An arginine offers a positive charge at one end of this site on RNA polymerase subunit sigma-24 from an unclassified Flavonifractor. Beside it lie nonpolar side chains from several helices and, farther along, a loop carrying a tyrosine.

Target sequence: MDEAELSRRFPTGDEECLEEAVARYGQALLRYCHHILCDYHEAQDAVQTALLRAWDRRSRFRAGTNLEAWLYKLAYHACIDLLRQRKRQLFTPPPPPARGPDYIGPELREALGRLTAQERGLVFGRVMEGRHYDELARIYGQSAATLRKRYERARGKLARALTELSDTETEKEVSP

Starting design, a 76-residue minibinder: MTIKEQIKKNEKALRFYKKDKKEVEAKLKETLKKIKEGGPGMDDLKILAHFQRGWINYNKDMIRRTKERIEELKAQ

The two are predicted to dock like this:
């Protein structure tokens, strides 16, 4: 099943359509959510939530439109829900020992922490995923012009944070 | 799903992660070369390198986990 057919069938499809969506987009959604949440297990939870919501709400998806952008929108909202849960905690408990991939290094994690969830998603989508602003507009529900301005500010903040963190540490030219 | 089918699925996943890691490593090499050359877009290039390193590290861990899963299944 190609991507166009999946988009057409998804609103009325059976479990085969969900399985195909997971196969096509699941790993990309996980990377996306991980860069917003900076926690692998929460990112897995956000992706599962987004896919279950997409399945439950599939009749709301307009057949033949951009299914990937719709899934990213649902994933973004799932990430927002988890971030809001963190903020309401009376204190932050010690992070559990990392049991999943901890591939966002401490420098990038700290720098991303200075950005909002939307800013993290915009920078990742533009820089790593190469997404056009019209697609980002579908994901975030804002105009391409507004998102362009927000991206430029967010990118500047992130670049300055990464430079600042590098300047306060010893030489960081060691390979992985 | 049978044990044999699970092993085959995991072997396919392992090949995917190895290939994806190799492709991102090549992209990182290009990004680092552009950083050394200097020029416009330096902020974007530096951010991209950080994301690419993260993606490489993700693939490294997925390769390890998938190998461990295959060994688990073979011990059944």
């Amino acid at each position: 099943m190609d991507e166009a057919e999946l988009s057409r069938r998804f609103p009325t499809g059976d479990e085969e359509c969900l399985e195909e969506a997971v196969a096509r987009y699941g790993q990309a959604l996980l990377r996306y959510c991980h860069h917003i949440l900076c926690d692998y297990h929460e990112a897995q939870d956000a992706v599962q939530t987004a896919l279950l919501r997409a399945w439950d709400r599939r009749s709301r998806f307009r057949a033949g439109t951009n299914l990937e952008a719709w899934l990213y929108k649902l994933a973004y909202h799932a990430c927002i829900d988890l971030l809001r849960q963190r903020k309401r905690q009376l204190f932050t408990p010690p992070p559990p020992p990392a049991r999943g991939p901890d591939y966002i290094g401490p420098e990038l994690r700290e720098a991303l922490g200075r950005l909002t969830a939307q800013e993290r998603g915009l920078v990742f989508g533009r820089v790593m995923e190469g997404r056009h602003y019209d697609e980002l507009a579908r994901i975030y529900g804002q105009s391409a012009a507004t998102l362009r301005k927000r991206y430029e500010r967010a990118r500047g903040k992130l670049a300055r944070a990464l430079t600042e963190l590098s300047d306060t540490e010893t030489e960081k030219e060691v390979s992985p | 799903m049978t044990i044999k089918e699970q092993i085959k699925k995991n072997e396919k996943a392992l090949r995917f992660y190895k290939k994806d890691k190799k492709e991102v490593e090549a992209k990182l090499k290009e990004t680092l070369k552009k950083i050394k050359e200097g020029g416009p877009g330096m902020d974007d290039l530096k951010i991209l390198a950080h994301f690419q390193r993260g993606w490489i590290n993700y693939n490294k861990d997925m390769i390890r986990r998938t190998k461990e899963r295959i060994e688990e299944l073979k011990a059944q």

All structures and binding changes here come from computation, and none from measurement. Every replacement falls in the binder's second helix and is judged against the reference, the best design up to that point.

## Trial 1

Problem: The binder's Gln52 rests against the target's Met128. Give a verdict on phenylalanine in its place: tighter, looser or the same predicted binding?

Solution: Tighter, so this becomes the reference. Phe52 meets the same methionine, whose greasy, sulfur-bearing side chain probably suits an aromatic ring better than a polar amide.

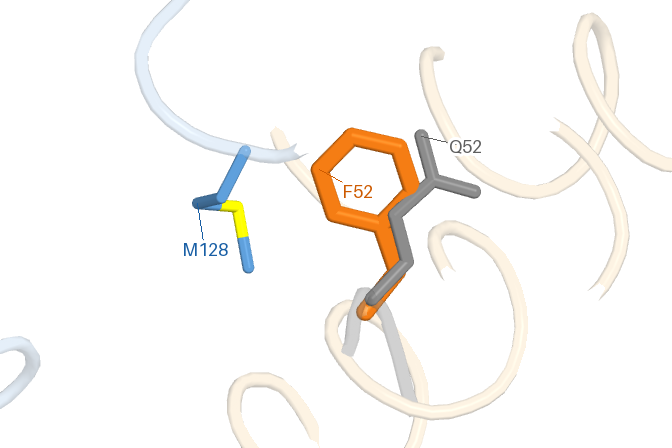
Phenylalanine in place of Gln52 beside Met128, with the old side chain gray, the new one orange and the target blue. Dashes in these pictures mark polar contacts in a single prediction; the description keeps to bonds found in a majority of the models.

## Trial 2

Problem: The binder's Phe51 nestles among the target's His35, Leu108, Val123, Phe124, Val127 and Met128. Claim: leucine in its place improves predicted binding. Agree or disagree?

Solution: Disagree; it is far worse. Leu51 reaches only the target's Leu108 and Leu158, and the binder shifts. Leucine is nonpolar but probably too small to fill the ring's space.

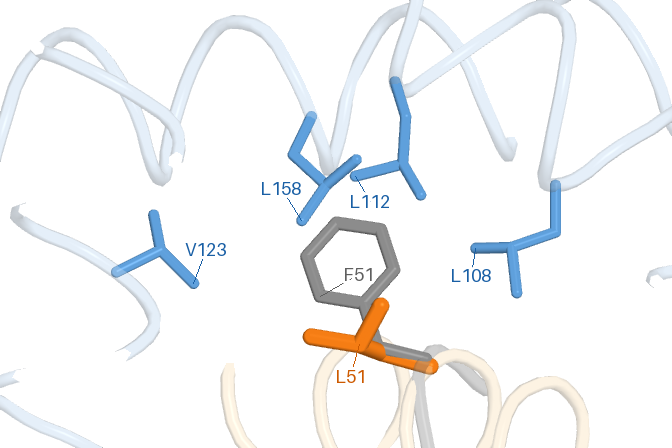
Leucine in place of Phe51 near Leu108, Val123 and Leu158, with the old binder overlaid on the new pose.

## Trial 3

Problem: The binder's Asp44 hydrogen-bonds to the target's Tyr151 and forms a salt bridge with its Arg155. Indicate whether serine in its place raises, lowers or preserves predicted binding.

Solution: It raises it, and Ser44 is carried forward. Serine merely grazes the target's Val127, Tyr151 and Arg155, so the contacts do not explain the gain.

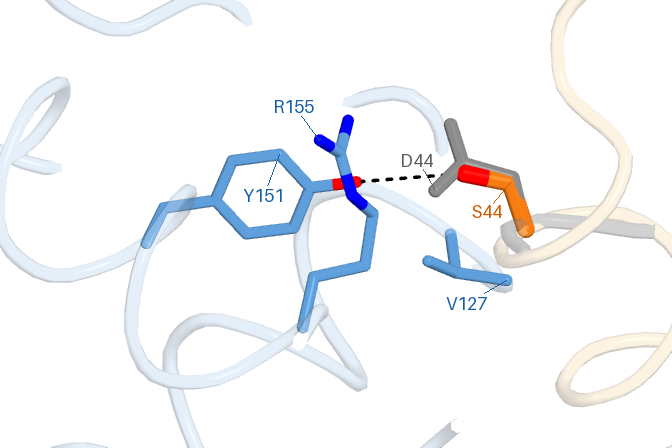
Serine in place of Asp44, with Val127, Tyr151 and Arg155.

## Trial 4

Problem: The binder's Ile47 sits against the target's Val123, Val127, Arg155, Leu158 and Ala159. Its Tyr58 hydrogen-bonds to the target's Gln27 and touches Leu30, Tyr40 and Tyr103. With tryptophan in place of Ile47 and phenylalanine in place of Tyr58, is predicted binding tighter, looser or the same?

Solution: Much looser. The binder shifts, Trp47 loses the valines, and Phe58 touches only the target's His34. Crowding by tryptophan is plausible, but the lost hydroxyl could also contribute.

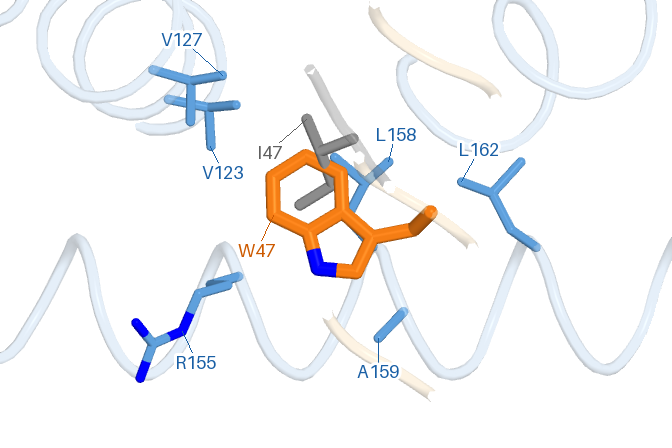
Tryptophan in place of Ile47, with Val123, Val127, Arg155, Leu158 and Ala159.

## Trial 5

Problem: The binder's Asp43 touches the target's Arg155 and Ala159, while its Arg53 has no lasting partner. Claim: glutamate in place of Asp43 with lysine in place of Arg53 improves predicted binding. Agree or disagree?

Solution: Disagree; it is about equal, and the reference stands. Glu43 adds a salt bridge to Arg155, and Lys53 stays clear of the target. Water may compete with an ion pair at this edge.

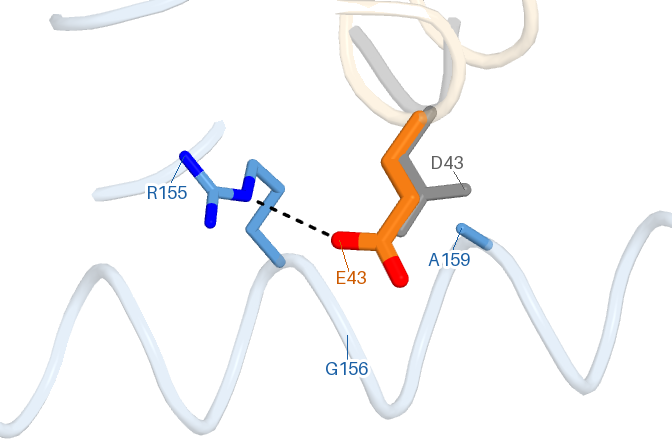
Glutamate in place of Asp43, with Arg155, Gly156 and Ala159.

## Trial 6

Problem: The binder's Ile47 lies against the target's Val123, Val127, Arg155, Leu158 and Ala159. Does leucine in its place raise, lower or preserve predicted binding?

Solution: It lowers it sharply. Leu47 keeps only Val127 and Leu158, and the binder's Asp61 loses its hydrogen bond to the target's Tyr103. Since these isomers differ in where they branch, shape appears to matter greatly here.

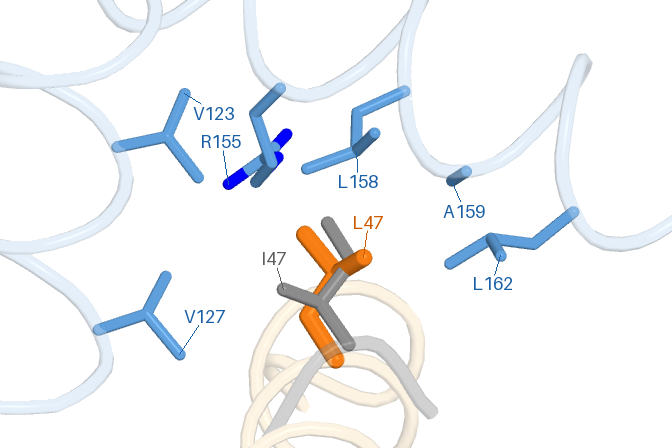
Leucine in place of Ile47, with Val123, Val127, Arg155, Leu158 and Ala159.

## Trial 7

Problem: The binder's Met62 only brushes the target's Tyr40 and Tyr103. Give a verdict on glycine in its place: tighter, looser or the same predicted binding?

Solution: Looser. Gly62 makes no lasting contact. Little packing is lost, so glycine's tendency to destabilize helices may be the cause.

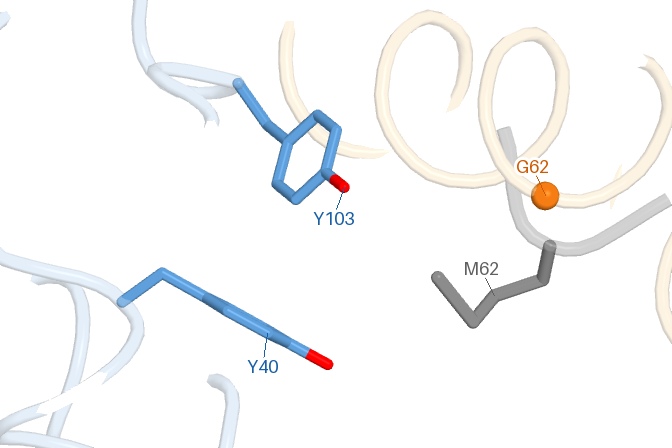
Glycine in place of Met62, with Tyr40 and Tyr103.

## Trial 8

Problem: The binder's Phe51 fills the pocket around the target's Phe124, and its Tyr58 hydrogen-bonds to the target's Gln27. Claim: tyrosine in place of Phe51 with phenylalanine in place of Tyr58 improves predicted binding. Agree or disagree?

Solution: Disagree; it is about equal, and neither is kept. Tyr51 retains most of the packing and hydrogen-bonds to the backbone of Phe124. Phe58 gives up Gln27 and lies against the target's Tyr40, Pro101, Asp102 and Tyr103. Keeping both rings probably preserves the fit, though opposing effects could cancel.

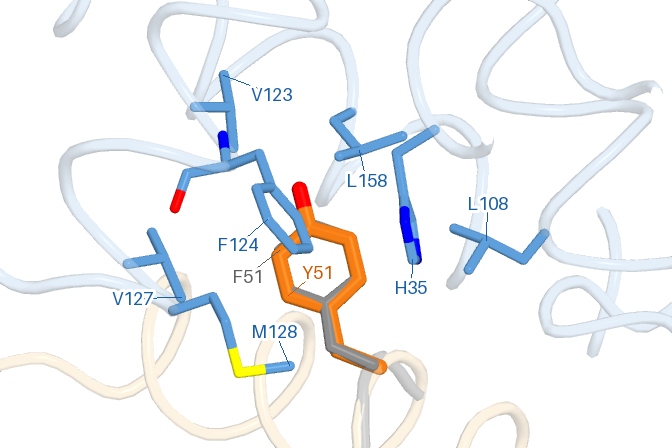
Tyrosine in place of Phe51, with His35, Leu108, Phe124, Val127 and Met128.

## Trial 9

Problem: The binder's Leu48 covers the target's Val127 and Met128, and its Phe52 also touches Met128. Indicate whether aspartate in place of Leu48 with tryptophan in place of Phe52 raises, lowers or preserves predicted binding.

Solution: It lowers it greatly, and no reliable bound arrangement emerges. Burying a charge against nonpolar residues is a likely cost, but the replacements are not tested separately.

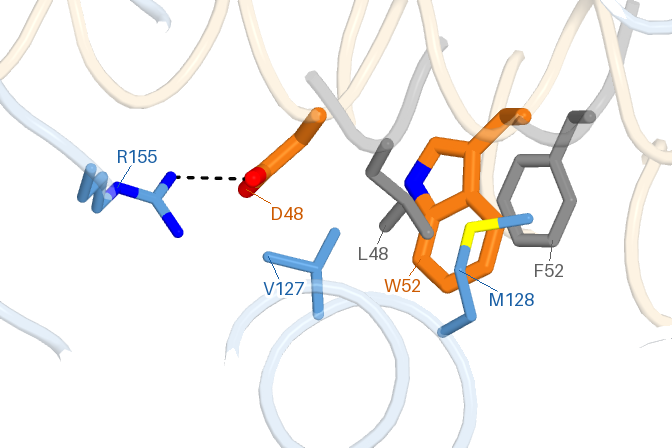
Aspartate in place of Leu48 and tryptophan in place of Phe52, with Val127, Met128 and Arg155.

## Trial 10

Problem: The binder's Asn57 leans on the target's Tyr103. With leucine in its place, is predicted binding tighter, looser or the same?

Solution: About the same, so Asn57 stays. Leu57 just skims the target's Asp102 and Tyr103, probably burying too little surface to help.

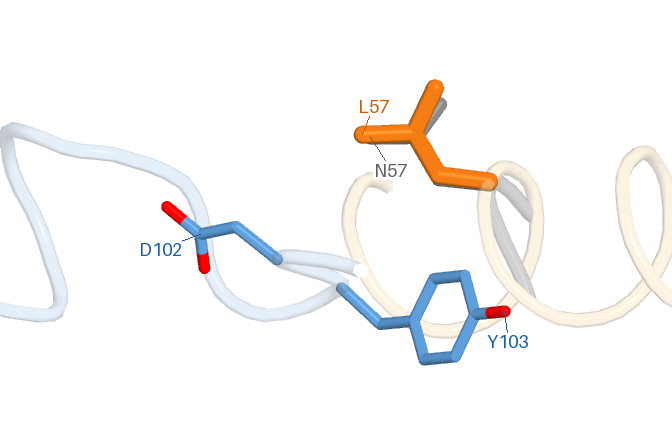
Leucine in place of Asn57, with Asp102 and Tyr103.

## Trial 11

Problem: The binder's Ser44 grazes the target's Val127, Tyr151 and Arg155, and its Gly54 scarcely reaches the target's Tyr103. Claim: glutamate in place of Ser44 with valine in place of Gly54 improves predicted binding. Agree or disagree?

Solution: Agree, and both enter the reference. Glu44 lies against Val127 and forms a salt bridge with Arg155. Val54 meets the target's His35, Tyr103 and Ile104, while the binder's Asn57 gains a hydrogen bond to the Tyr103 backbone. Either charge pairing or gap filling could account for the gain.

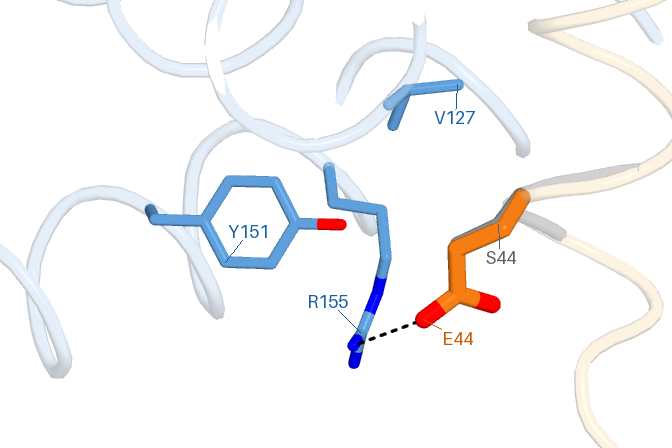
Glutamate in place of Ser44, with Val127, Tyr151 and Arg155.

## Trial 12

Problem: The binder's Phe52 touches the target's Met128, and its Asp61 hydrogen-bonds to the target's Tyr103. Does tryptophan in place of Phe52 with leucine in place of Asp61 raise, lower or preserve predicted binding?

Solution: It lowers it. Trp52 still meets Met128, but Leu61 trades Tyr103 for the target's Pro101, and the binder's Tyr58 loses its bond to the target's Gln27. The missing hydrogen bonds may be responsible, though tryptophan's bulk cannot be excluded.

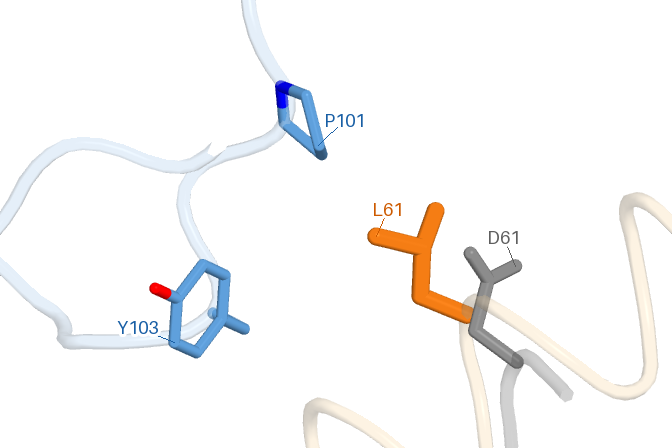
Leucine in place of Asp61, with Pro101 and Tyr103.

## Trial 13

Problem: The binder's Trp55 rests on the target's Arg31 and Met128. Give a verdict on histidine in its place: tighter, looser or the same predicted binding?

Solution: About the same, so Trp55 remains. His55 keeps Arg31 and loses Met128, suggesting that a smaller ring suffices.

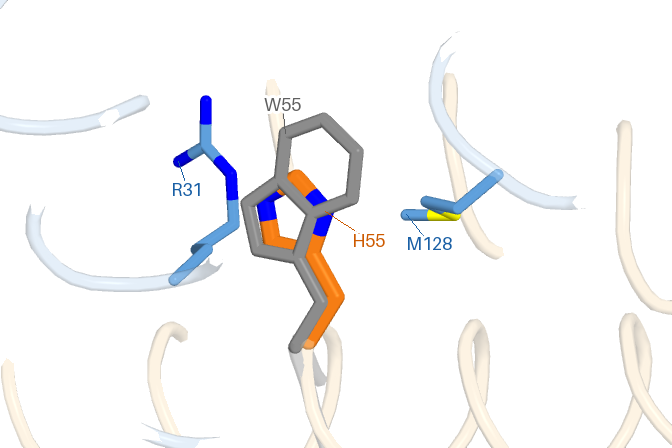
Histidine in place of Trp55, with Arg31 and Met128.

## Trial 14

Problem: The binder's Glu44 touches the target's Val127 and pairs with its Arg155. Claim: tryptophan in its place improves predicted binding. Agree or disagree?

Solution: Disagree; it is far worse. Trp44 contacts the target's Val127, Tyr151 and Arg155, but the binder shifts and its Asp43 and Ile47 lose contacts. Since uncharged serine does well here, bulk is a likelier cause than the lost charge.

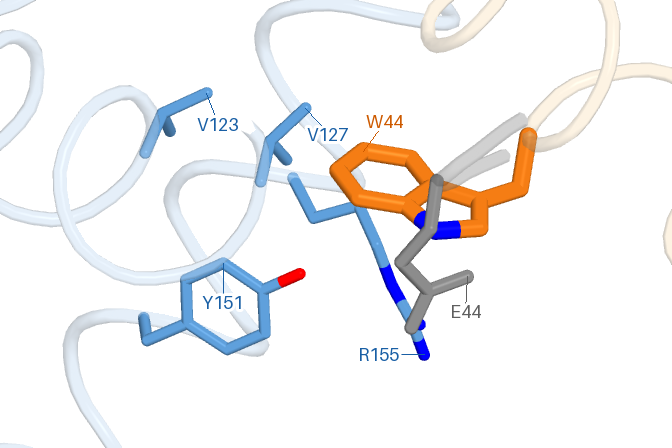
Tryptophan in place of Glu44, with Val123, Val127, Tyr151 and Arg155.

## Trial 15

Problem: The binder's Val54 fits against the target's His35, Tyr103 and Ile104. Indicate whether alanine in its place raises, lowers or preserves predicted binding.

Solution: It roughly preserves it, and Val54 stays. Ala54 touches only Ile104. A methyl group may be enough, perhaps helped by alanine's strong preference for helices.

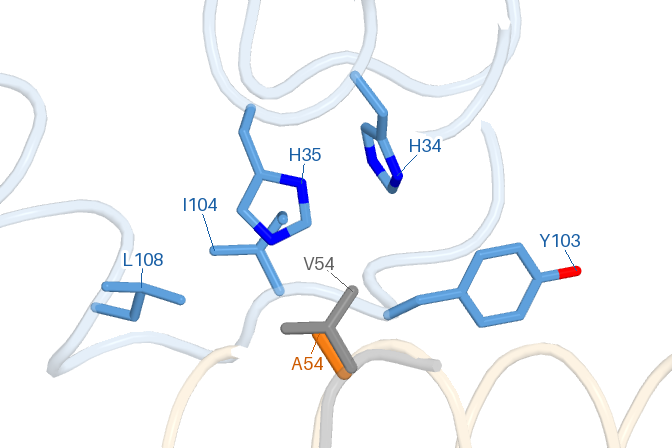
Alanine in place of Val54, with His35, Tyr103 and Ile104.

## Trial 16

Problem: The binder's Val54 meets the target's His35, Tyr103 and Ile104, and its Trp55 meets the target's Arg31 and Met128. With glycine in place of Val54 and histidine in place of Trp55, is predicted binding tighter, looser or the same?

Solution: Looser. Gly54 hardly reaches Tyr103, His55 keeps only Arg31, and the binder's Asn57 loses its bond to the Tyr103 backbone. Histidine alone changes little, which points to glycine, probably through lost packing or a floppier helix.

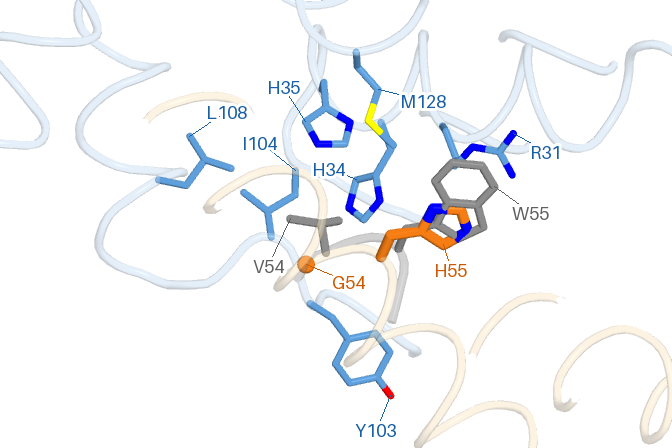
Glycine in place of Val54 and histidine in place of Trp55, with Arg31, His35, Tyr103, Ile104 and Met128.

## Trial 17

Problem: The binder's Phe51 spans the pocket from the target's His35 to its Phe124 and Met128, while the binder's Arg53 has no lasting partner. Claim: leucine in place of Phe51 with lysine in place of Arg53 improves predicted binding. Agree or disagree?

Solution: Disagree; it is far worse. Leu51 holds only His35 and Met128, and Lys53 finds no steady partner. Leucine alone also costs heavily in Trial 2, so the missing ring is the likely cause.

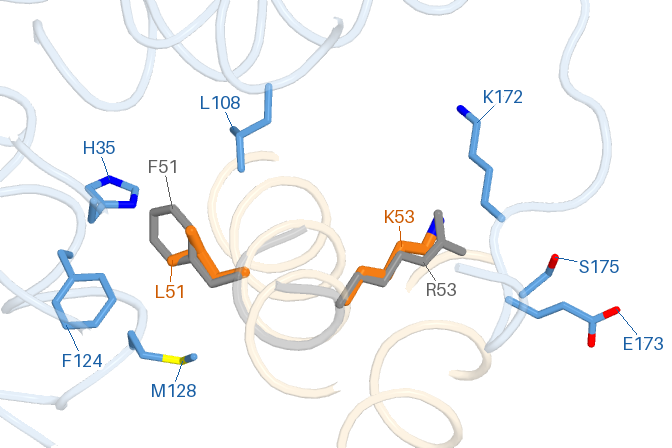
Leucine in place of Phe51 and lysine in place of Arg53, with His35, Leu108, Phe124 and Met128.

## The resulting design

The best design is the reference from Trial 11, carrying Glu44, Phe52 and Val54. It is predicted to bind far better than the start, with a confidently modelled interface.

Final sequence: MTIKEQIKKNEKALRFYKKDKKEVEAKLKETLKKIKEGGPGMDELKILAHFFRVWINYNKDMIRRTKERIEELKAQ

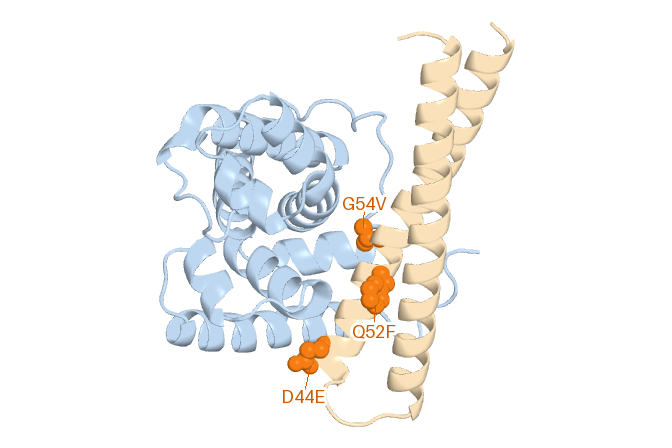
The final complex, with the target pale blue, the binder pale orange and the changed side chains as orange spheres.

## What the target favors

The predictions favor a binder helix anchored by Ile47 against the target's Val123, Val127 and Leu158, and by an aromatic ring at position 51 beside the target's Leu108 and Phe124. Leucine is a costly substitute at either position. Nonpolar Leu48 and Phe52 cover the target's Met128.

Binder position 44, facing the target's Arg155, suits serine or glutamate. Position 54 suits valine or alanine, and position 55 accepts tryptophan or histidine. The binder's Asn57, Tyr58 and Asp61 supply hydrogen bonds around the target's Tyr103 and Gln27, although those from Asn57 and Tyr58 are not shown to be essential.

The predictions argue against tryptophan at binder position 44 and glycine at 54 or 62. On the weaker evidence of paired replacements, they also discourage tryptophan at 47 or 52, aspartate at 48 and leucine at 61.